Side-chain edits in a minibinder against a carbohydrate sulfotransferase

This site on a vertebrate carbohydrate sulfotransferase poses a problem of mixed chemistry. Aromatic and aliphatic side chains lie among charged groups and exposed loop backbone, so a binder has to cover nonpolar surface while paying for any water it strips from polar atoms.

Target sequence: MVSRIYVEDKHKVLYCEVPKAGCSNWKRILMVLNGLAPSAYNISHDAVHYGKHLRKLDSFDLKGIHTRLNTYTKAVFVRDPMERLVSAFRDKFEHPNSYYHPVFGKAIIKKYRPNACEKAFNNGSGVKFKEFVHYLLDSHRPVGMDIHWEKVSKLCYPCLINYDFVGKFETLEEDANYFLQLIGAPKELKFPNFKDRHSSDERTSAQVVRQYLKDLTRTERQLIYDFYHLDYLMFNYTTPCFCIN

Starting design, a helical minibinder of 93 residues: GEFKRMLDDLIEAYRIFLQQGGESREDRHDFIEHIKHNIEELFLEILMYGGVTEEEFEAMRRFIRELERRGFVDRDDLRRYLATLDFLEELQQ

Computed backbone of the complex, before any changes:
């Protein structure tokens, strides 16, 4: 339950990491707050994702976990669930990827593509968004669930952990800078505005999402909403209009 | 039941990862994140529904030890995961 929560002891902050909702820059900020770097702009992508400088809450004993959950400021930053889903699909399946294609892509094509020639799809490339949606919605999905498209309710457990601050990706810089002020961060520290996504990609917007949804049936679109229903409700996102008609 | 299916799916993802020879730091990181998330889902499955056999508990212990031997799970995580399994097995009786 707490394996995705980063701990910053100097400012008494707990931050739950949600993929595709600005987490790379948040980890940079946590490193600066903890004194591990002088500026977020001096921290490389590799240092953020593969460095072991930040502690997670599950590295503490039960007393340490309980104390922090009850006394620290708890934050999560979330994104429109449909936008997050499409962003994750674009990132992991629409660019070359030596992990998601062979591990997930092969299994998805094998199970959900009608008349697929298994040998023709050995590399797992070319997954269609509709096939990915079938994988997502299948309670017996092959290879298991992945954090990049998992429900935030199962990443950060907001039903069990009372978050003091819920920021939104759609207003990330504003919300993050307000949160930094709230926790007493140095006034000169600002949330970085550079991007950590593929340079050729446009940000996944509502317009982009509509393009991906065109290939789905009305039932499939409704089932995606149902899958993320708790996330829509708990984080006050407008439910998508899929036009039942 | 569902625990066995979930465990078998995770083991299969592990076999596929090893066969593909993914050695980049990104590939390894993605696999470690996948493993950790699904181990937690397996813990929740035990807690919520039970019905896990002694053989299934041992299969999960063997898998977690294999992950640590291969460097996908560190020693502290190994101790925590095995202690969690011991606790969950005791609760189930």
């Amino acid at each position: 339950m707490v394996s995705r929560i980063y701990v910053e002891d100097k400012h008494k902050v707990l931050y739950c990491e949600v993929p595709k909702a600005g987490c790379s820059n948040w980890k940079r900020i946590l490193m600066v707050l903890n004194g591990l770097a002088p500026s977020a702009y001096n921290i490389s992508h590799d240092a953020v994702h593969y460095g072991k400088h930040l502690r997670k809450l599950d590295s503490f004993d039960l007393k340490g976990i309980h104390t922090r959950l009850n006394t620290y400021t708890k934050a999560v930053f979330v994104r429109d669930p449909m936008e997050r889903l499409v962003s994750a699909f674009r990132d992991k399946f629409e660019h070359p990827n030596s992990y998601y294609h062979p591990v997930f892509g092969k299994a998805i094509i094998k199970k959900y593509r009608p008349n697929a020639c298994e040998k023709a799809f050995n590399n797992g490339s070319g997954v269609k968004f509709k096939e990915f949606v079938h994988y997502l919605l299948d309670s017996h999905r092959p290879v298991g669930m992945d954090i990049h498209w998992e429900k935030v309710s199962k990443l950060c457990y907001p039903c069990l952990i009372n978050y003091d601050f819920v920021g939104k990706f759609e207003t990330l810089e504003e919300d993050a800078n307000y949160f930094l002020q709230l926790i007493g961060a140095p006034k000169e520290l600002k949330f970085p505005n550079f991007k950590d996504r593929h340079s050729s990609d446009e940000r996944t917007s509502a317009q982009v999402v509509r393009q991906y949804l065109k290939d789905l049936t009305r039932t499939e679109r409704q089932l995606i909403y149902d899958f993320y229903h708790l996330d829509y409700l708990m984080f006050n996102y407008t439910t998508p209009c899929f036009c039942i008609n | 039941g569902e625990f066995k299916r979930m465990l078998d799916d995770l083991i299969e993802a592990y076999r596929i990862f090893l066969q593909q020879g993914g050695e980049s730091r990104e590939d390894r990181h993605d696999f470690i994140e996948h493993i950790k998330h699904n181990i937690e889902e397996l813990f929740l499955e035990i807690l919520m529904y039970g019905g896990v056999t002694e053989e299934e508990f041992e299969a999960m212990r063997r898998f977690i030890r294999e992950l640590e031997r291969r460097g996908f799970v560190d020693r502290d995580d190994l101790r925590r995961y095995l202690a969690t399994l011991d606790f969950l097995e005791e609760l189930q009786q």

Every structure and binding effect here is computed rather than measured. Each mutant is built on the running best, initially the starting design, and compared with it. Edits always name binder residues.

1. A13E and H34R put charges into helices 1 and 2. Binder A13 only grazes target V103 and V143, while H34 rests against target F104 and G144 and hydrogen-bonds to the backbone of V143 and M145. Predicted binding is far weaker, and the edits are dropped. No reliable bound structure emerges, so new contacts cannot be read. Either long, charged side chain may fit poorly against this largely nonpolar patch.

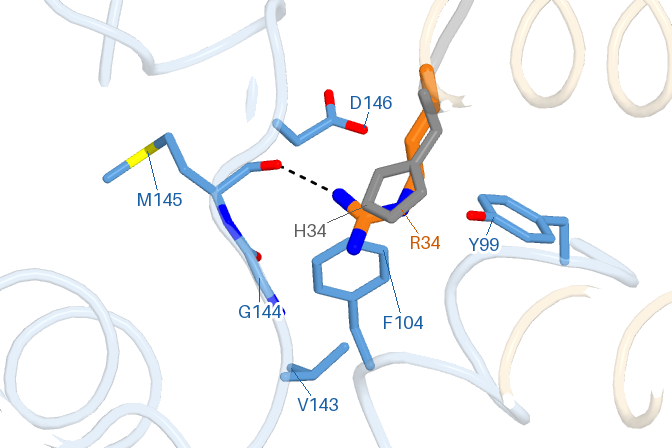
H34R beside target F104 and V143 to D146, with the old side chain gray, the new one orange and target residues blue. Here and below, any dashes link polar atoms that lie close in one sampled model; the description keeps to bonds found in a majority of the models.

2. D30M and E33F replace acids on helix 2 with hydrophobic residues. Binder D30 lies against target Y99 and Y100, and E33 forms salt bridges with target R4 and K56, touches I147 and sits near the like-charged E17. The mutant has weaker predicted binding and is set aside. Both new residues keep the old packing partners, but the salt bridges vanish. That loss is a likely cause, although D30M may contribute.

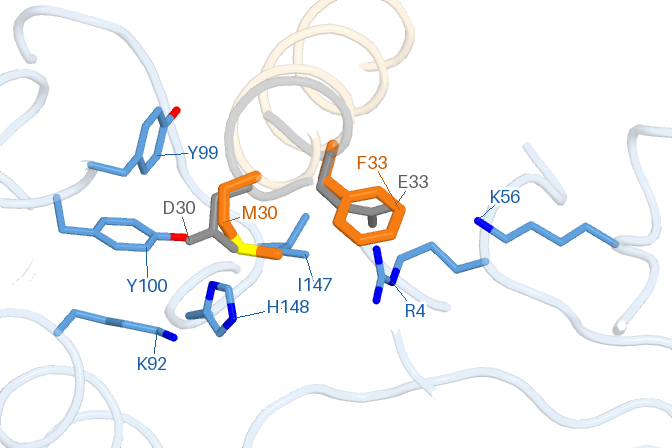
D30M and E33F among target R4, K56, Y99, Y100 and I147.

3. N38I and R80N alter helices 2 and 4. Binder N38 hydrogen-bonds to the backbone of target M145, and R80 pairs with target D58. Binding is predicted to be weaker, so the starting design stays. Isoleucine touches target G144 but has no side-chain group for hydrogen bonding, and N80 finds no lasting partner. Either lost polar contact could account for the decline.

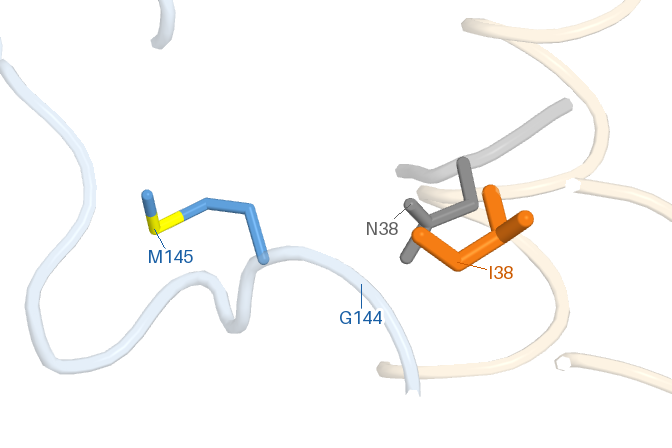
N38I next to target G144 and M145.

4. D27E and H37Y enlarge two residues on helix 2. Binder D27 hydrogen-bonds to target S98 and touches Y99, while H37 lies against target I147 and hydrogen-bonds to E150. Predicted binding is about the same, and the pair is not kept. E27 adds a hydrogen bond to the backbone of target S98, and Y37 retains histidine's contacts while reaching target M145. The edits may each be neutral, or they may cancel.

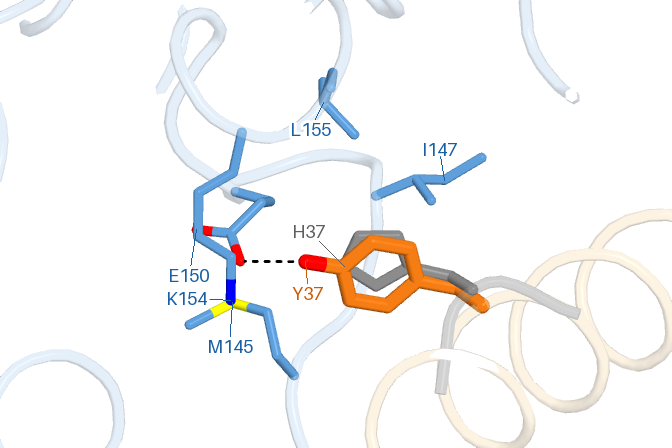
H37Y with target M145, I147 and E150.

5. D27E now comes alone, lengthening the acid that meets target S98 and Y99. Predicted binding is stronger, and this mutant becomes the running best. E27 hydrogen-bonds to both the side chain and backbone of target S98 and also touches N97. The extra methylene probably gives the carboxylate better reach into this loop. By inference, H37Y offsets that benefit in mutant 4.

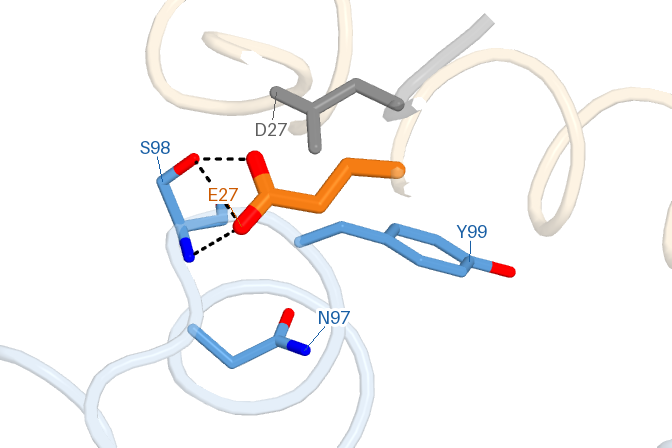
D27E beside target N97, S98 and Y99.

6. E27S and H37Q place neutral polar residues on helix 2. Binder E27 engages target N97 to Y99, and H37 contacts target M145, I147 and E150, hydrogen-bonding to the last. The result is far weaker predicted binding, and neither edit is kept. S27 touches only target Y99, and Q37 only target I147. Losing hydrogen bonds at both positions plausibly explains the size of the drop.

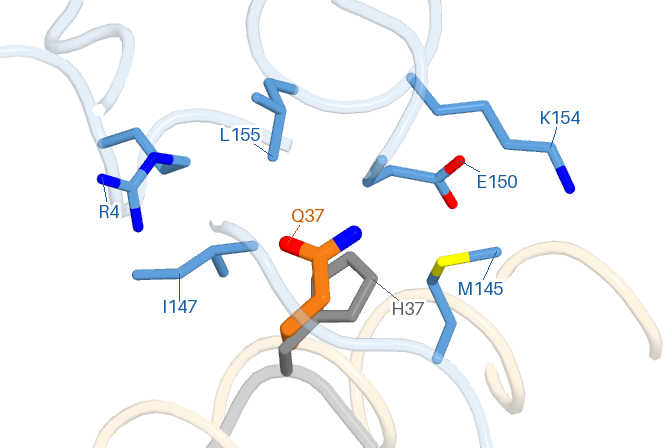
H37Q near target M145, I147 and E150.

7. H37M swaps the ring that lies on target M145 and I147 and hydrogen-bonds to E150 for a flexible thioether. Predicted binding weakens, so histidine stays. Methionine touches all those residues and target D146 too, but the hydrogen bond is gone. Since tyrosine keeps that bond without apparent benefit, and glutamine fails to form it, the position seems to suit a donor with histidine's compact shape.

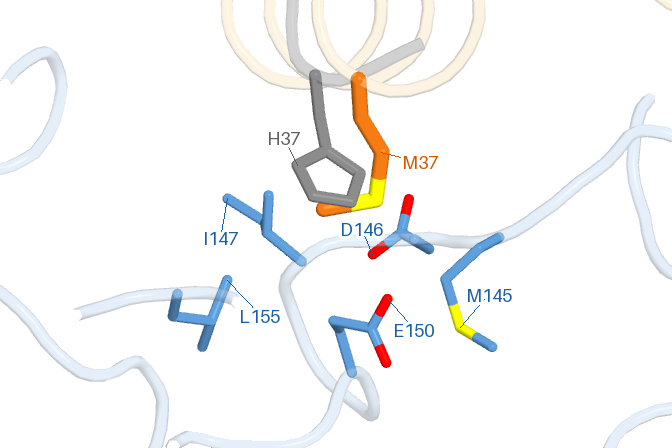
H37M against target M145, D146, I147 and E150.

8. R5M and D9N remove opposite charges from helix 1. Binder R5 rests on target H140, while D9 only brushes target R141, P142 and V143. The pair gives stronger predicted binding and joins the running best. M5 stays on target H140, and N9 hydrogen-bonds to the backbone of target R141 while settling against P142 and V143. A neutral amide may approach this loop more easily than an acid, though neither edit is tested alone.

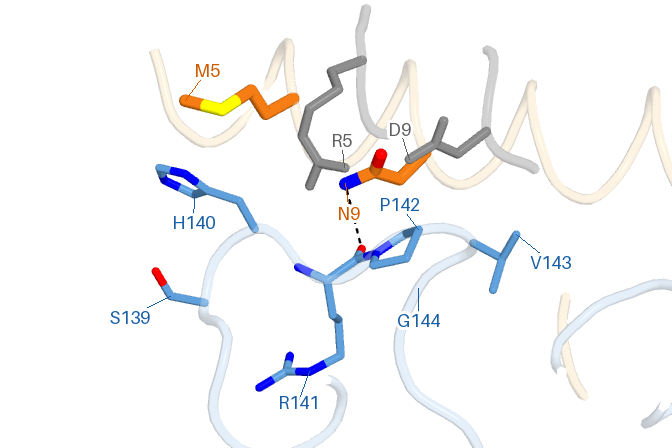
R5M and D9N along the target stretch from S139 to G144.

9. N9T and L44E change helices 1 and 2. Binder N9 has its hydrogen bond to target R141 and its packing against P142 and V143, and L44 leans on target Y157. Predicted binding hardly moves, leaving the running best in place. T9 keeps the packing without the hydrogen bond, while E44 gains a salt bridge to target K154 and a hydrogen bond to Y157. Gain and loss may balance, or both may be small.

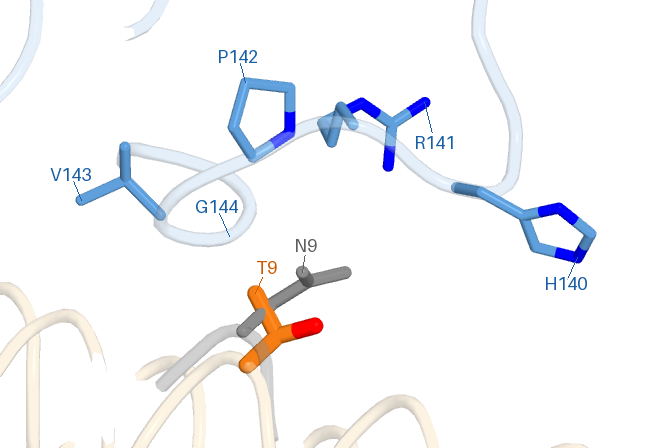
N9T beside target R141, P142 and V143.

10. E23V and H34F add hydrophobic residues to a loop and to helix 2. Binder E23 has no stable target partner, while H34 touches target F104 and G144 and hydrogen-bonds to the backbone of V143 and M145. Predicted binding comes out stronger, and both edits are carried forward. F34 gives up the hydrogen bonds but nestles against target F104 and V143 to D146. V23 merely grazes target S98, so the phenyl ring's broader packing is the likelier cause, though it is not isolated.

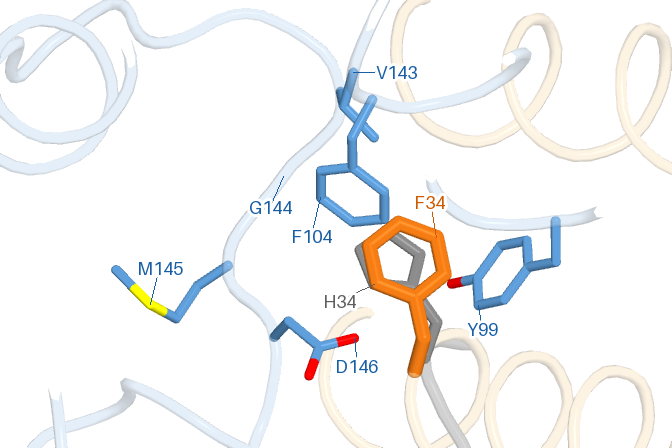
H34F with target F104 and V143 to D146.

11. E26L replaces an acid on helix 2 whose backbone hydrogen-bonds to target Y50. There is little change in predicted binding, and E26 remains. With leucine, that bond is no longer seen and the side chain only skims target H45. This suggests that neither the bond nor the side chain contributes much.

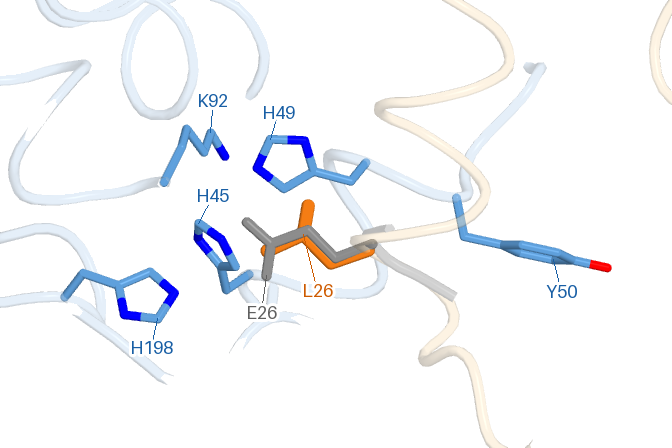
E26L near target H45, H49 and Y50.

12. E2D and L44A shorten side chains on helices 1 and 2. Binder E2 hydrogen-bonds to target H140, and L44 now makes only glancing contact with target Y157. Predicted binding is essentially unchanged, and the mutant is not kept. D2 loses the hydrogen bond and A44 has no lasting contact, so both interactions appear dispensable.

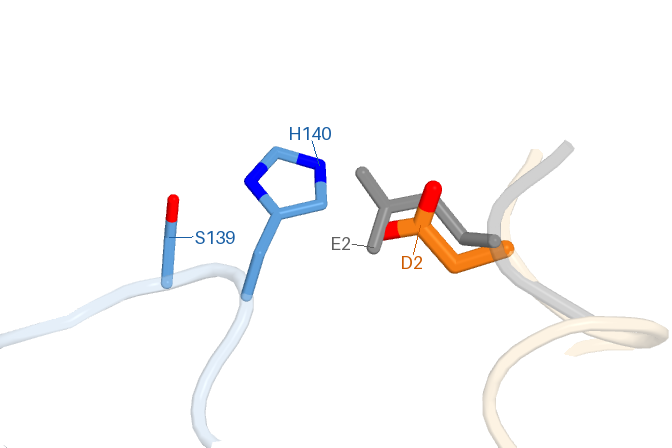
E2D beside target S139 and H140.

13. E2N and F31Q introduce amides on helices 1 and 2. Binder E2 hydrogen-bonds to target H140, and F31 lies against target Y99. Binding is predicted to be far weaker, and the running best stands. N2 loses the hydrogen bond, while Q31 still touches the tyrosine. Mutant 12 sheds the same bond without evident cost, which points to F31Q. A polar amide is probably a poor substitute for a phenyl ring against target Y99, even though contact persists.

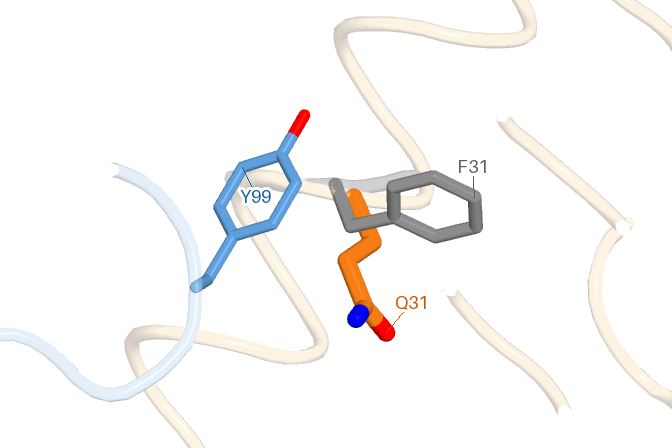
F31Q next to target Y99.

14. Q93R adds a positive charge at the binder's C-terminus, where glutamine makes no sustained contact with the target. Predicted binding stays level, and the edit is left out. Arginine finds no partner either, presumably because it is too far from the interface.

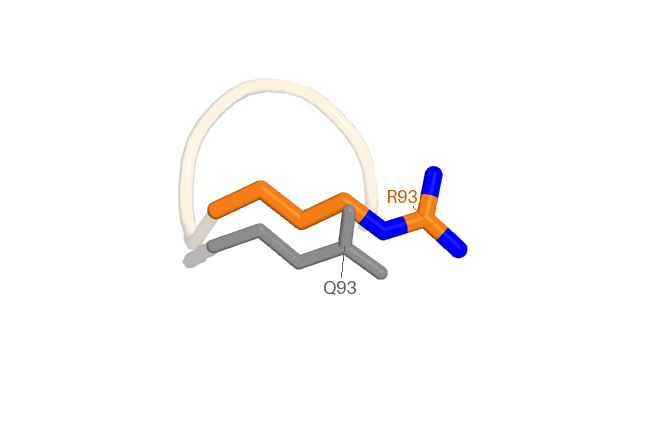
Q93R, with no target residue near enough to be drawn.

15. Q20T and R25M change a loop residue touching target P102 and a helix 2 residue lying on target Y50. The mutant roughly matches the running best in predicted binding and is not adopted. T20 contacts target S98 and P102, and M25 stays on target Y50. These positions seem to supply packing that more than one side chain can provide.

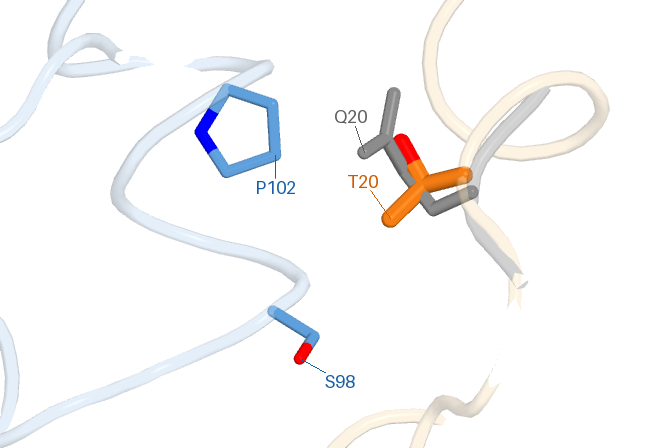
Q20T with target S98 and P102.

16. M5R and A13S make helix 1 more polar. Binder M5 rests on target H140, and A13 lightly brushes target V103 and V143. Predicted binding is much the same, so neither edit is kept. R5 adds hydrogen bonds to the backbone of target S139 and R141, binder E2 loses its bond to target H140, and S13 remains marginal. That arginine returns without evident cost hints that D9N matters more than R5M in mutant 8.

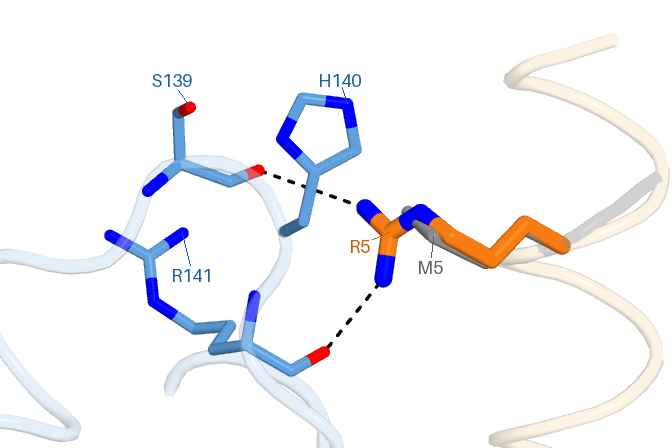
M5R beside target S139, H140 and R141.

The overall best is mutant 10, which carries R5M, D9N, E23V, D27E and H34F. Its predicted binding is far stronger than that of the starting design, and its interface is modelled with confidence.

Final sequence: GEFKMMLDNLIEAYRIFLQQGGVSREERHDFIEFIKHNIEELFLEILMYGGVTEEEFEAMRRFIRELERRGFVDRDDLRRYLATLDFLEELQQ

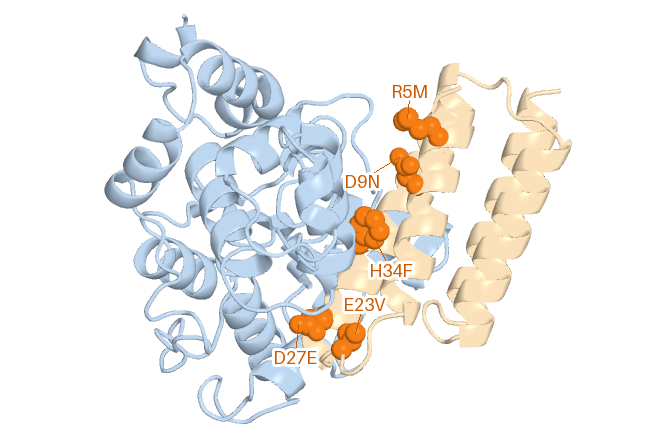
The whole final complex, with the target pale blue, the binder pale orange and side chains that differ from the start as orange spheres.

Against this target, the predictions favor an interface carried by binder helix 2. The clearest preferences, from single edits, are glutamate at position 27 to reach target S98, and histidine at 37 to combine packing with a hydrogen bond to target E150. Paired edits suggest phenylalanine at 31 against target Y99, and at 34 against target F104 and the V143 to D146 loop.

With less certainty, the predictions also favor a neutral polar residue at binder position 9 near target V143, an acid at 33 for target R4 and K56, asparagine at 38 for the backbone of target M145, and arginine at 80 for target D58. Binder positions 20, 25, 26, 44 and 93 appear tolerant of the edits tried. The changes to avoid are charging positions 13 and 34 together, shortening 27, making 31 polar, and trading the polar contacts at 33, 37 or 38 for hydrophobic bulk.